Shaping a nanobody against a thioredoxin-like protein

The target was a thioredoxin-like fold domain-containing protein from the Parcubacteria group, possibly a single domain of the full protein. Its modelled binding site was made up of loops, parts of the adjoining helices and a little of one strand.

Target sequence: MEEKTSRKINVILVASKGCHNCAEVKEILKEISPDFPELDVKETEVTTPEGRELVLKYGILSSPGVIINDELFSMGGATKNELVKKFEELKKSNSQ

Starting nanobody sequence: EVQLVESGGGLVQAGGSLRLSCVASGIKSTKFIRAWYRQPPGNERDWVATIEGKLTDSADSVKGRFTVSRDNAKNTLYLQMNSLEPEDTATYYCWDDANNIWGQGTLVTVSS

Predicted structure:
């Protein structure tokens, strides 16, 4: 019964201060969040120790880095359509 | 092999102006995001201003007084600081997003 409740979609946004592409992805995630209650979105600033660790681990060469369920999804930005498509795919995988 | 070197710091009276420079060397041709940070004495390093292509943004505490710009031909990032206040006293660091590297810093001291 409780195993199904762990169908979260973990999103880490690795962002730089003053980065316009970072702000755009934040806005998209905020906008679509009501349609995807499974989302667990965490933001980390790239110059912190935690952010630097993620940059090195995933090879993030351009802000923002978008990490979904421990895989690098994009760097340098993402579109709403790309994000929605990915989240819909992950929802379908969970219902099978 | 990749280096950022800040210069232009010094002692200036409140209300004065300074222009900081950050010369990059050994950097790949891709330079999408660069920024200025500062570390006041005894405090953490704080974000000041960022340039992304032609777009800029800055911290609220310096908005309207500090302007970030760059000269791609000289591979140099600038910070124009006007209407300086004693609270602007800090070591100023240049940062490059693509290489995730810092310069050595340049000290700015603003006296009343």
């Amino acid at each position: 019964m409780e195993e199904k409740t762990s169908r979260k979609i973990n999103v880490i946004l690795v962002a730089s201060k003053g980065c316009h592409n970072c702000a755009e992805v934040k806005e998209i995630l905020k906008e679509i969040s009501p349609d995807f209650p499974e989302l667990d979105v965490k933001e980390t600033e790239v110059t912190t120790p935690e952010g630097r660790e993620l940059v090195l681990k995933y090879g993030i060469l351009s802000s923002p880095g978008v990490i979904i369920n421990d895989e690098l999804f994009s760097m340098g930005g993402a579109t709403k359509n790309e994000l929605v498509k990915k989240f819909e795919e992950l929802k379908k995988s969970n219902s099978q | 092999e990749v280096q950022l070197v800040e210069s232009g710091g010094g002692l200036v009276q409140a209300g004065g102006s300074l222009r900081l420079s950050c010369v990059a060397s050994g950097i790949k041709s891709t330079k999408f995001i660069r920024a200025w940070y500062r570390q006041p004495p005894g405090n953490e390093r704080d974000w000041v201003a960022t340039i992304e292509g032609k777009l800029t943004d800055s911290a609220d505490s310096v908005k309207g007084r500090f302007t970030v710009s760059r000269d791609n031909a000289k591979n140099t990032l600038y910070l124009q600081m006007n209407s300086l206040e004693p609270e602007d006293t800090a070591t100023y660091y240049c940062w490059d997003d693509a290489n995730n590297i810092w310069g050595q810093g340049t000290l700015v001291t603003v006296s009343s």

Residues are numbered sequentially along each chain, not by an antibody scheme. One side of the site, target residues Ser16 to Asn21, faced the nanobody's binding loops, especially CDR2. The other side, including target Glu45 to Thr47, Arg52 and Ser63, faced CDR3 and the framework. All structures and binding effects described here were predicted by a model, not measured in a laboratory. Each mutant was made from the working design, meaning the best nanobody found up to that point.

The first mutant carried Trp95Ala in CDR3, where the tryptophan lay against target Ser16, Val46 and Thr47. Judged against the working design, its predicted hold on the target was far looser, and it was discarded. The model could not place it reliably, which suggested that the broad indole ring supplied packing that a methyl group could not.

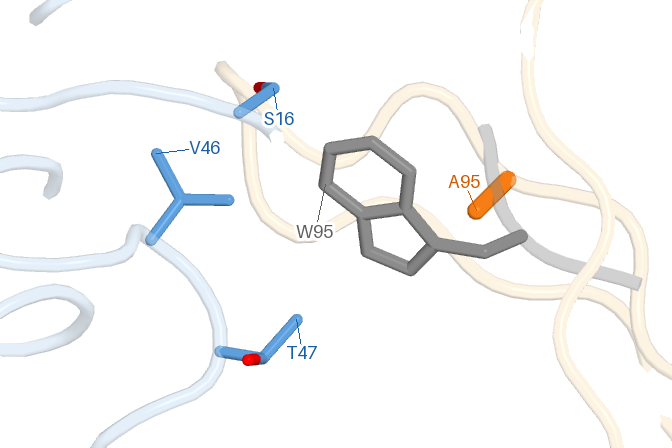
Trp95Ala is shown with the old side chain in gray, the new one in orange, and target Ser16, Val46 and Thr47 in blue. Only one of the repeated predictions is pictured each time, with dashes for its possible hydrogen bonds; the text counts only contacts that most of the models share.

Ala98Lys changed a CDR3 residue that only grazed target Leu61. With this mutation applied, predicted binding was greatly reduced, so alanine stayed. No dependable complex emerged. A long, charged side chain may have been hard to accommodate beside the target's hydrophobic leucine.

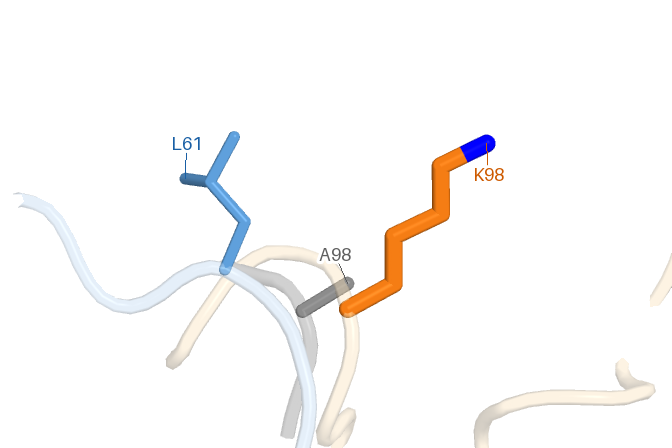
Ala98Lys is shown beside target Leu61.

The next mutant combined Asp97Phe and Asn100Asp in CDR3. Asp97 had hydrogen-bonded to target Ser16 and Ser63, including the latter's backbone, while the backbone of Asn100 bonded to target Arg52. Given both mutations, the model expected diminished binding, and neither was kept. The binding orientation became uncertain. Loss of the serine hydrogen bonds was a plausible cause, although the two changes could not be separated.

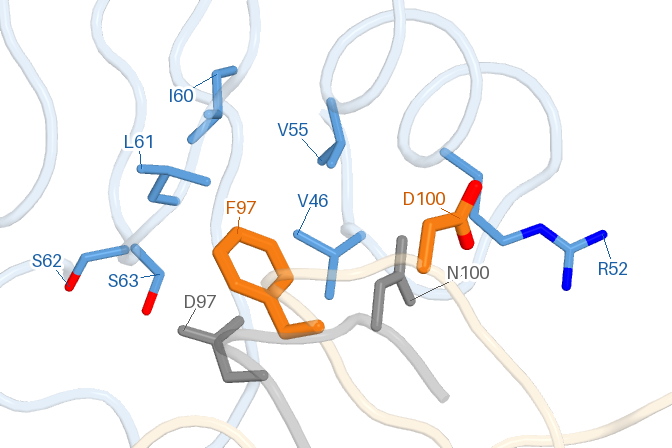
Asp97Phe and Asn100Asp are shown with target Val46, Arg52, Val55 and Ile60 to Ser63.

Glu52Lys reversed a charge in CDR2. The glutamate had rested on target His20 and hydrogen-bonded to its backbone and to target Asn21. The predicted result of taking on lysine was a large loss of binding, and the mutant was set aside. It had no reliable pose, perhaps because a lysine side chain cannot accept hydrogen bonds as a carboxylate does.

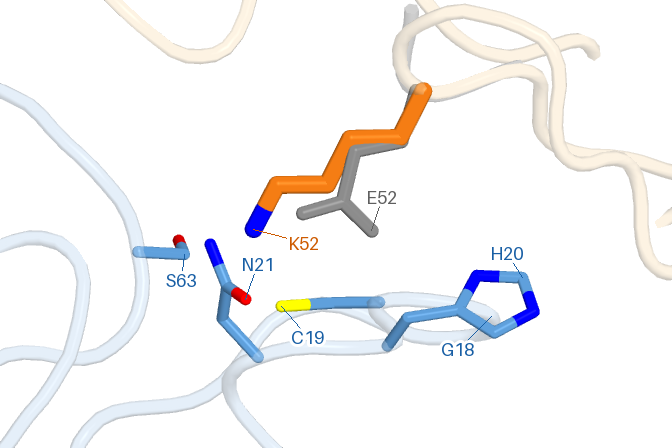
Glu52Lys is laid onto the earlier design's pose, near target Gly18 to Asn21 and Ser63.

Leu55Val altered another CDR2 residue that leaned on target His20. Compared with the working design, this mutant had a much looser predicted hold, so leucine remained. The model settled on no clear arrangement. Valine is shorter and branches nearer the backbone, so it may have failed to reach the histidine ring.

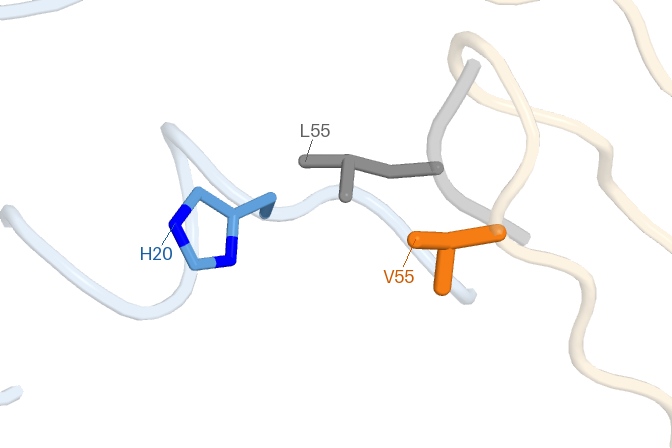
Leu55Val is shown next to target His20.

Asp57Tyr and Trp95Leu were then made together. Asp57 in CDR2 had touched target Gly18, and Trp95 had covered target Ser16, Val46 and Thr47. With the pair applied, computed binding fell sharply, and both were dropped. No trustworthy contacts could be read. Leucine may have filled the tryptophan's space poorly, but a bulky tyrosine against the target loop could also have contributed.

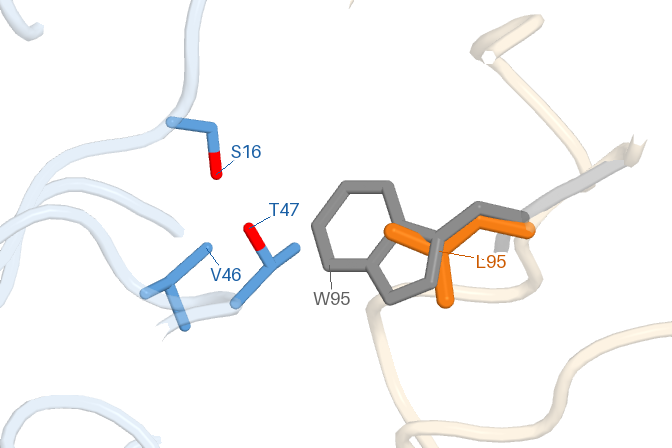
Trp95Leu is laid onto the earlier design's pose, with target Ser16, Val46 and Thr47.

Ile33Thr replaced a CDR1 side chain that sat against target Cys19. Given threonine, the model expected weaker binding, and isoleucine was retained. The mutant could not be positioned with confidence. A smaller, more polar residue probably made a poorer partner for the largely nonpolar cysteine.

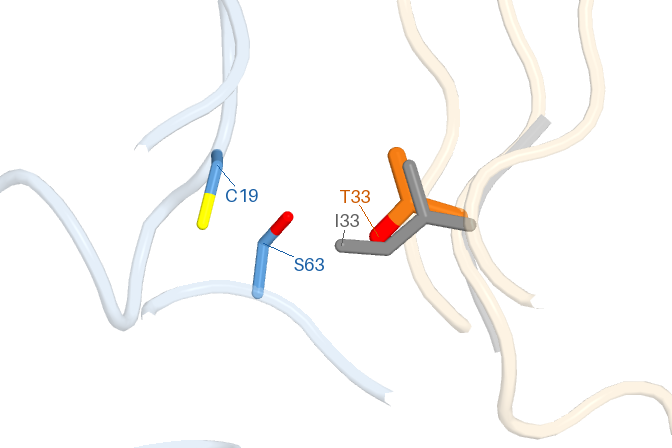
Ile33Thr is shown with target Cys19 and Ser63.

Trp95Ser put a small polar residue in place of the ring that contacted target Ser16, Val46 and Thr47. Were the nanobody to adopt it, the model predicted, binding would suffer greatly, so it was rejected. Again there was no credible pose. Together with the alanine and leucine mutants, this pointed to a need for a large, probably aromatic surface here.

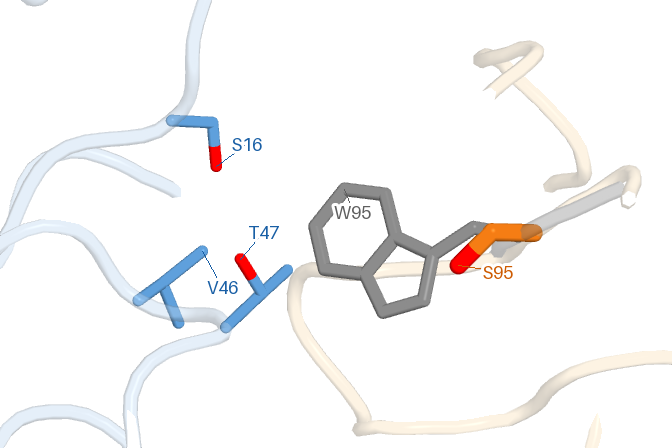
Trp95Ser is laid onto the earlier design's pose, beside target Ser16, Val46 and Thr47.

Leu55Tyr exchanged the CDR2 leucine on target His20 for an aromatic residue. Judged against the working design, the predicted hold was firmer, and this mutant became the new working design. Tyr55 contacted the same histidine. A flat ring probably covered the imidazole better, an explanation that also fitted the poor showing of the shorter valine.

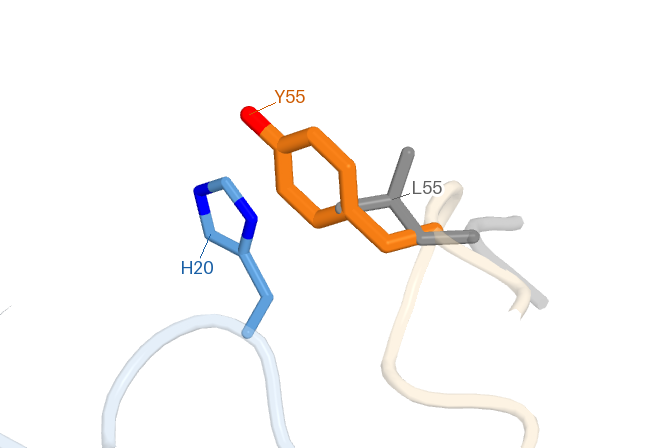
Leu55Tyr is shown beside target His20.

Ala98Gly removed the methyl group from the CDR3 residue that brushed target Leu61. With glycine in place, predicted binding was enhanced, and the mutation was carried forward. Gly98 still scarcely met that leucine, so the contacts did not explain the gain. Glycine may have eased crowding or backbone strain in a loop that had not tolerated lysine.

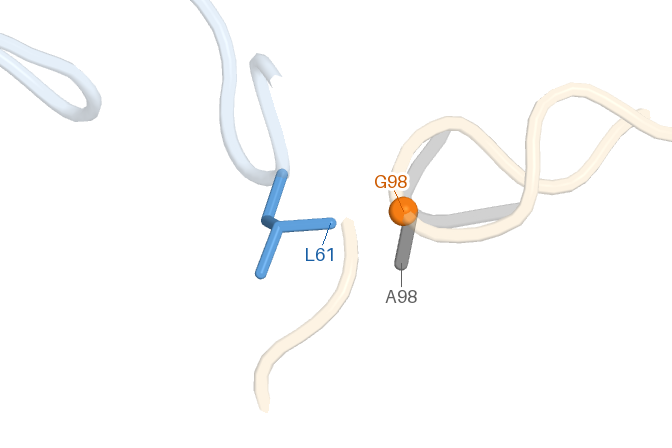
Ala98Gly is shown near target Leu61.

Glu52His came next. In the working design, Glu52 now lay against target Cys19 and His20 and hydrogen-bonded to the His20 backbone and to both backbone and side chain of Asn21. Given histidine, the model expected greatly diminished binding, so glutamate stayed. His52 merely touched target Asn21, without the hydrogen bonds. Backbone NH groups near the start of a helix often welcome a carboxylate, which could explain why neither histidine nor lysine served.

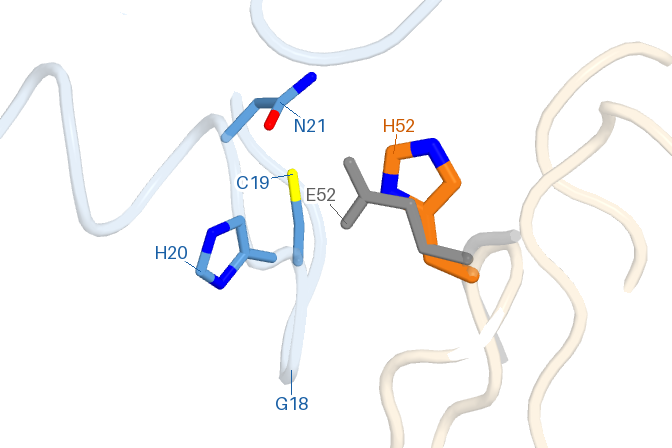
Glu52His is shown with target Gly18, Cys19, His20 and Asn21.

Asp57Asn was paired with Asn100Ala. Asp57 rested on target Gly18, while Asn100 at this stage hydrogen-bonded to target Arg52 and pressed against it and target Val55. The predicted result of taking on both was an improvement in binding, and both entered the working design. Asn57 kept the glycine contact, and Ala100 bonded through its backbone to target Arg52 while touching target Val55 and Leu56. Elsewhere, nanobody Ile33, Tyr37 and Glu52 gained packing with target Ser63, Thr47 and Asn21, respectively. Alanine may have suited the hydrophobic helix surface, but neither mutation was tested alone.

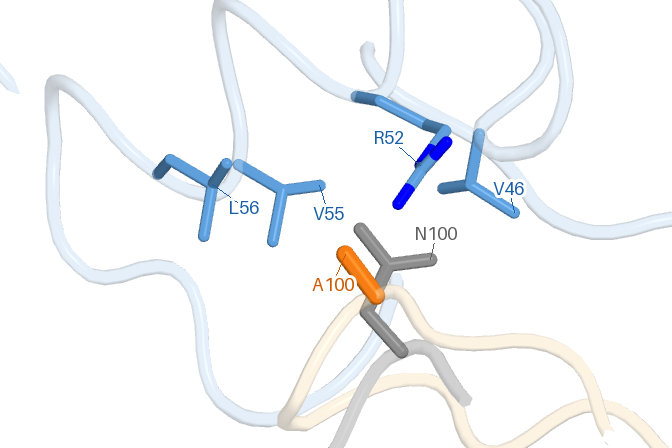
Asn100Ala is shown with target Val46, Arg52, Val55 and Leu56.

Another mutant joined Asp97Phe with Gly98Asn. Asp97 had hydrogen-bonded to target Ser16 and Ser63, and Gly98 had skimmed target Ile60 and Leu61. Relative to the working design, the modelled hold was far looser, and the pair was abandoned. Phe97 nestled against target Val46, Val55 and Ile60 to Ser63, but the serine hydrogen bonds vanished and nanobody Ala100 lost touch with target Val55. Wider packing apparently did not make up for those losses, though replacing the glycine may also have mattered.

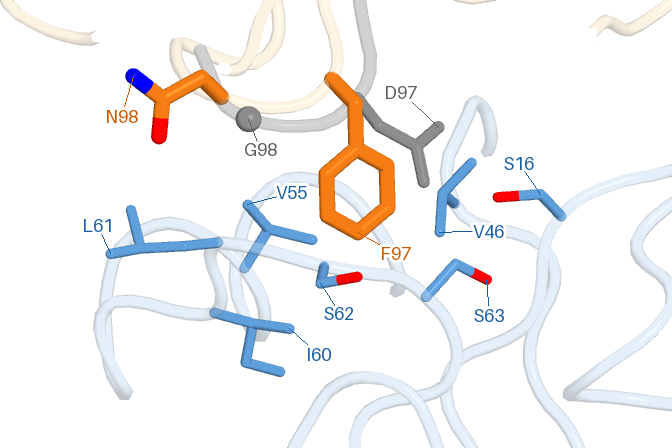
Asp97Phe and Gly98Asn are shown with target Ser16, Val46, Val55 and Ile60 to Ser63.

Glu52Leu and Asn57Asp changed the glutamate that engaged target Cys19 to Asn21 and the asparagine on target Gly18. With these applied, expected binding was severely reduced, so neither was adopted. Leu52 found no lasting contact, Asp57 still met the glycine, and nanobody Ile33 parted from target Ser63. The missing glutamate hydrogen bonds seemed the likelier cause, since earlier working designs had carried Asp57.

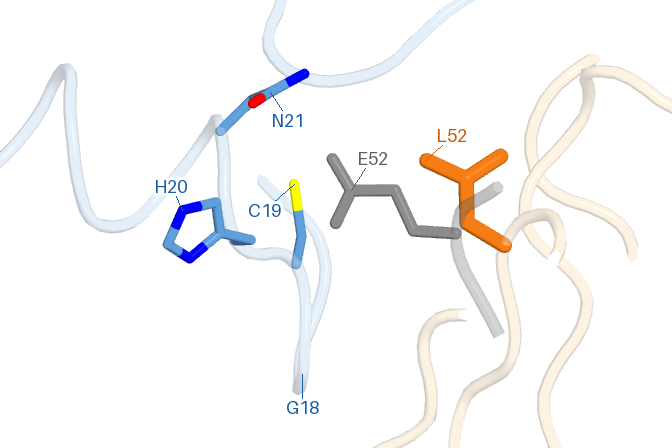
Glu52Leu is shown with target Gly18 to Asn21.

Thr50Arg and Glu52Thr both lay in CDR2. Thr50 had hydrogen-bonded to the backbone of target Lys17 and touched Gly18, while Glu52 held target Cys19 to Asn21. Given this pair, the model expected much poorer binding, and the working design stood. Arg50 lay along target Ser16, Gly18 and Cys19 without the backbone bond, and Thr52 made no consistent contact. Nanobody Ile33 also lost target Ser63, and Asp97 lost its bond to target Ser16. Threonine was probably too short to replace glutamate, and arginine may have disturbed its neighbours.

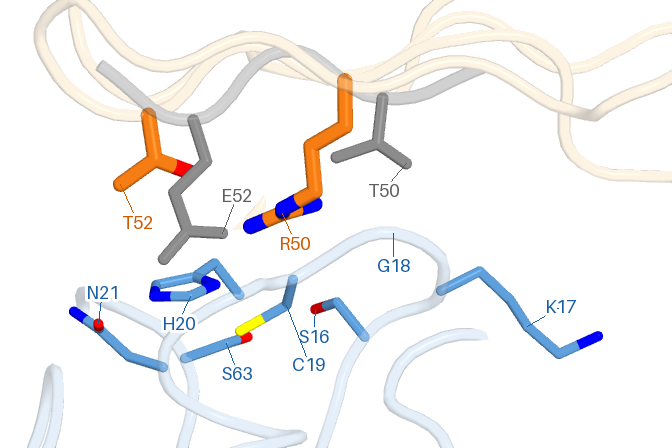
Thr50Arg and Glu52Thr are shown with target Ser16 to Asn21 and Ser63.

Ile33His and Tyr55Leu replaced the residues resting on target Ser63 and His20, respectively. Were the nanobody to take on both, the model predicted, a large loss of binding would follow, so they were left out. His33 touched target Cys19 and Ser63, and Leu55 still met target His20, but nanobody Glu52 no longer packed against target His20 or Asn21. Giving up tyrosine probably accounted for part of the loss, while the share due to His33 remained unknown.

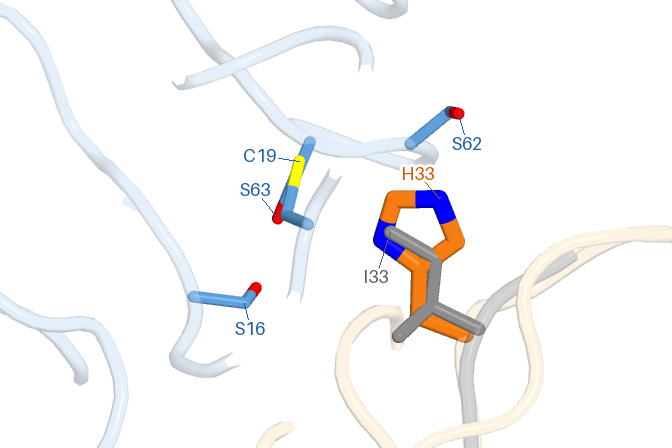
Ile33His is shown with target Ser16, Cys19, Ser62 and Ser63.

The best design overall carried Leu55Tyr, Asp57Asn, Ala98Gly and Asn100Ala. Its predicted binding was far better than that of the starting nanobody, and its interface was modelled with confidence.

Final nanobody sequence: EVQLVESGGGLVQAGGSLRLSCVASGIKSTKFIRAWYRQPPGNERDWVATIEGKYTNSADSVKGRFTVSRDNAKNTLYLQMNSLEPEDTATYYCWDDGNAIWGQGTLVTVSS

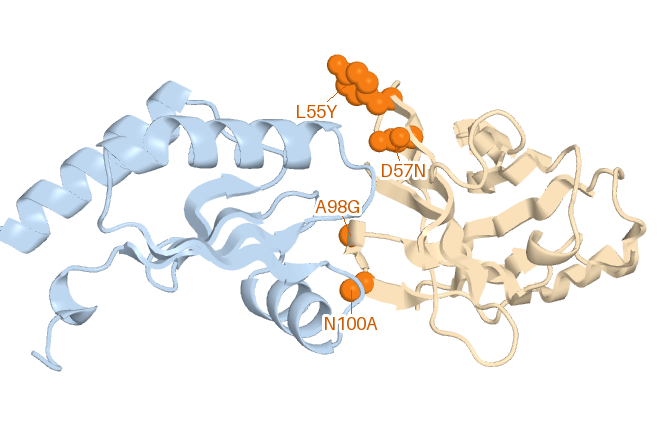
The whole final complex is shown with the target in pale blue, the nanobody in pale orange, and the side chains that differ from the start as orange spheres.

For this target, the predictions favored a binder with two well-placed carboxylates: Glu52 at target His20 and Asn21 and, on the evidence of paired mutations only, Asp97 at target Ser16 and Ser63. They also favored aromatic packing, with Tyr55 on target His20 and Trp95 ending up on target Val46, Thr47 and Arg52. Nonpolar Ile33 and a minimal Gly98 were preferred, as was Ala100 in combination with neutral Asn57. Nanobody Thr50 bonded to the target backbone, and framework Tyr37, Trp47 and Trp102 completed the interface, though these three were never varied.

The predictions argued against shrinking binder positions 55 or 95, placing lysine at 98, making position 33 polar, or trading the hydrogen bonds at 52 and 97 for hydrophobic bulk, even when the new side chain touched more of the target.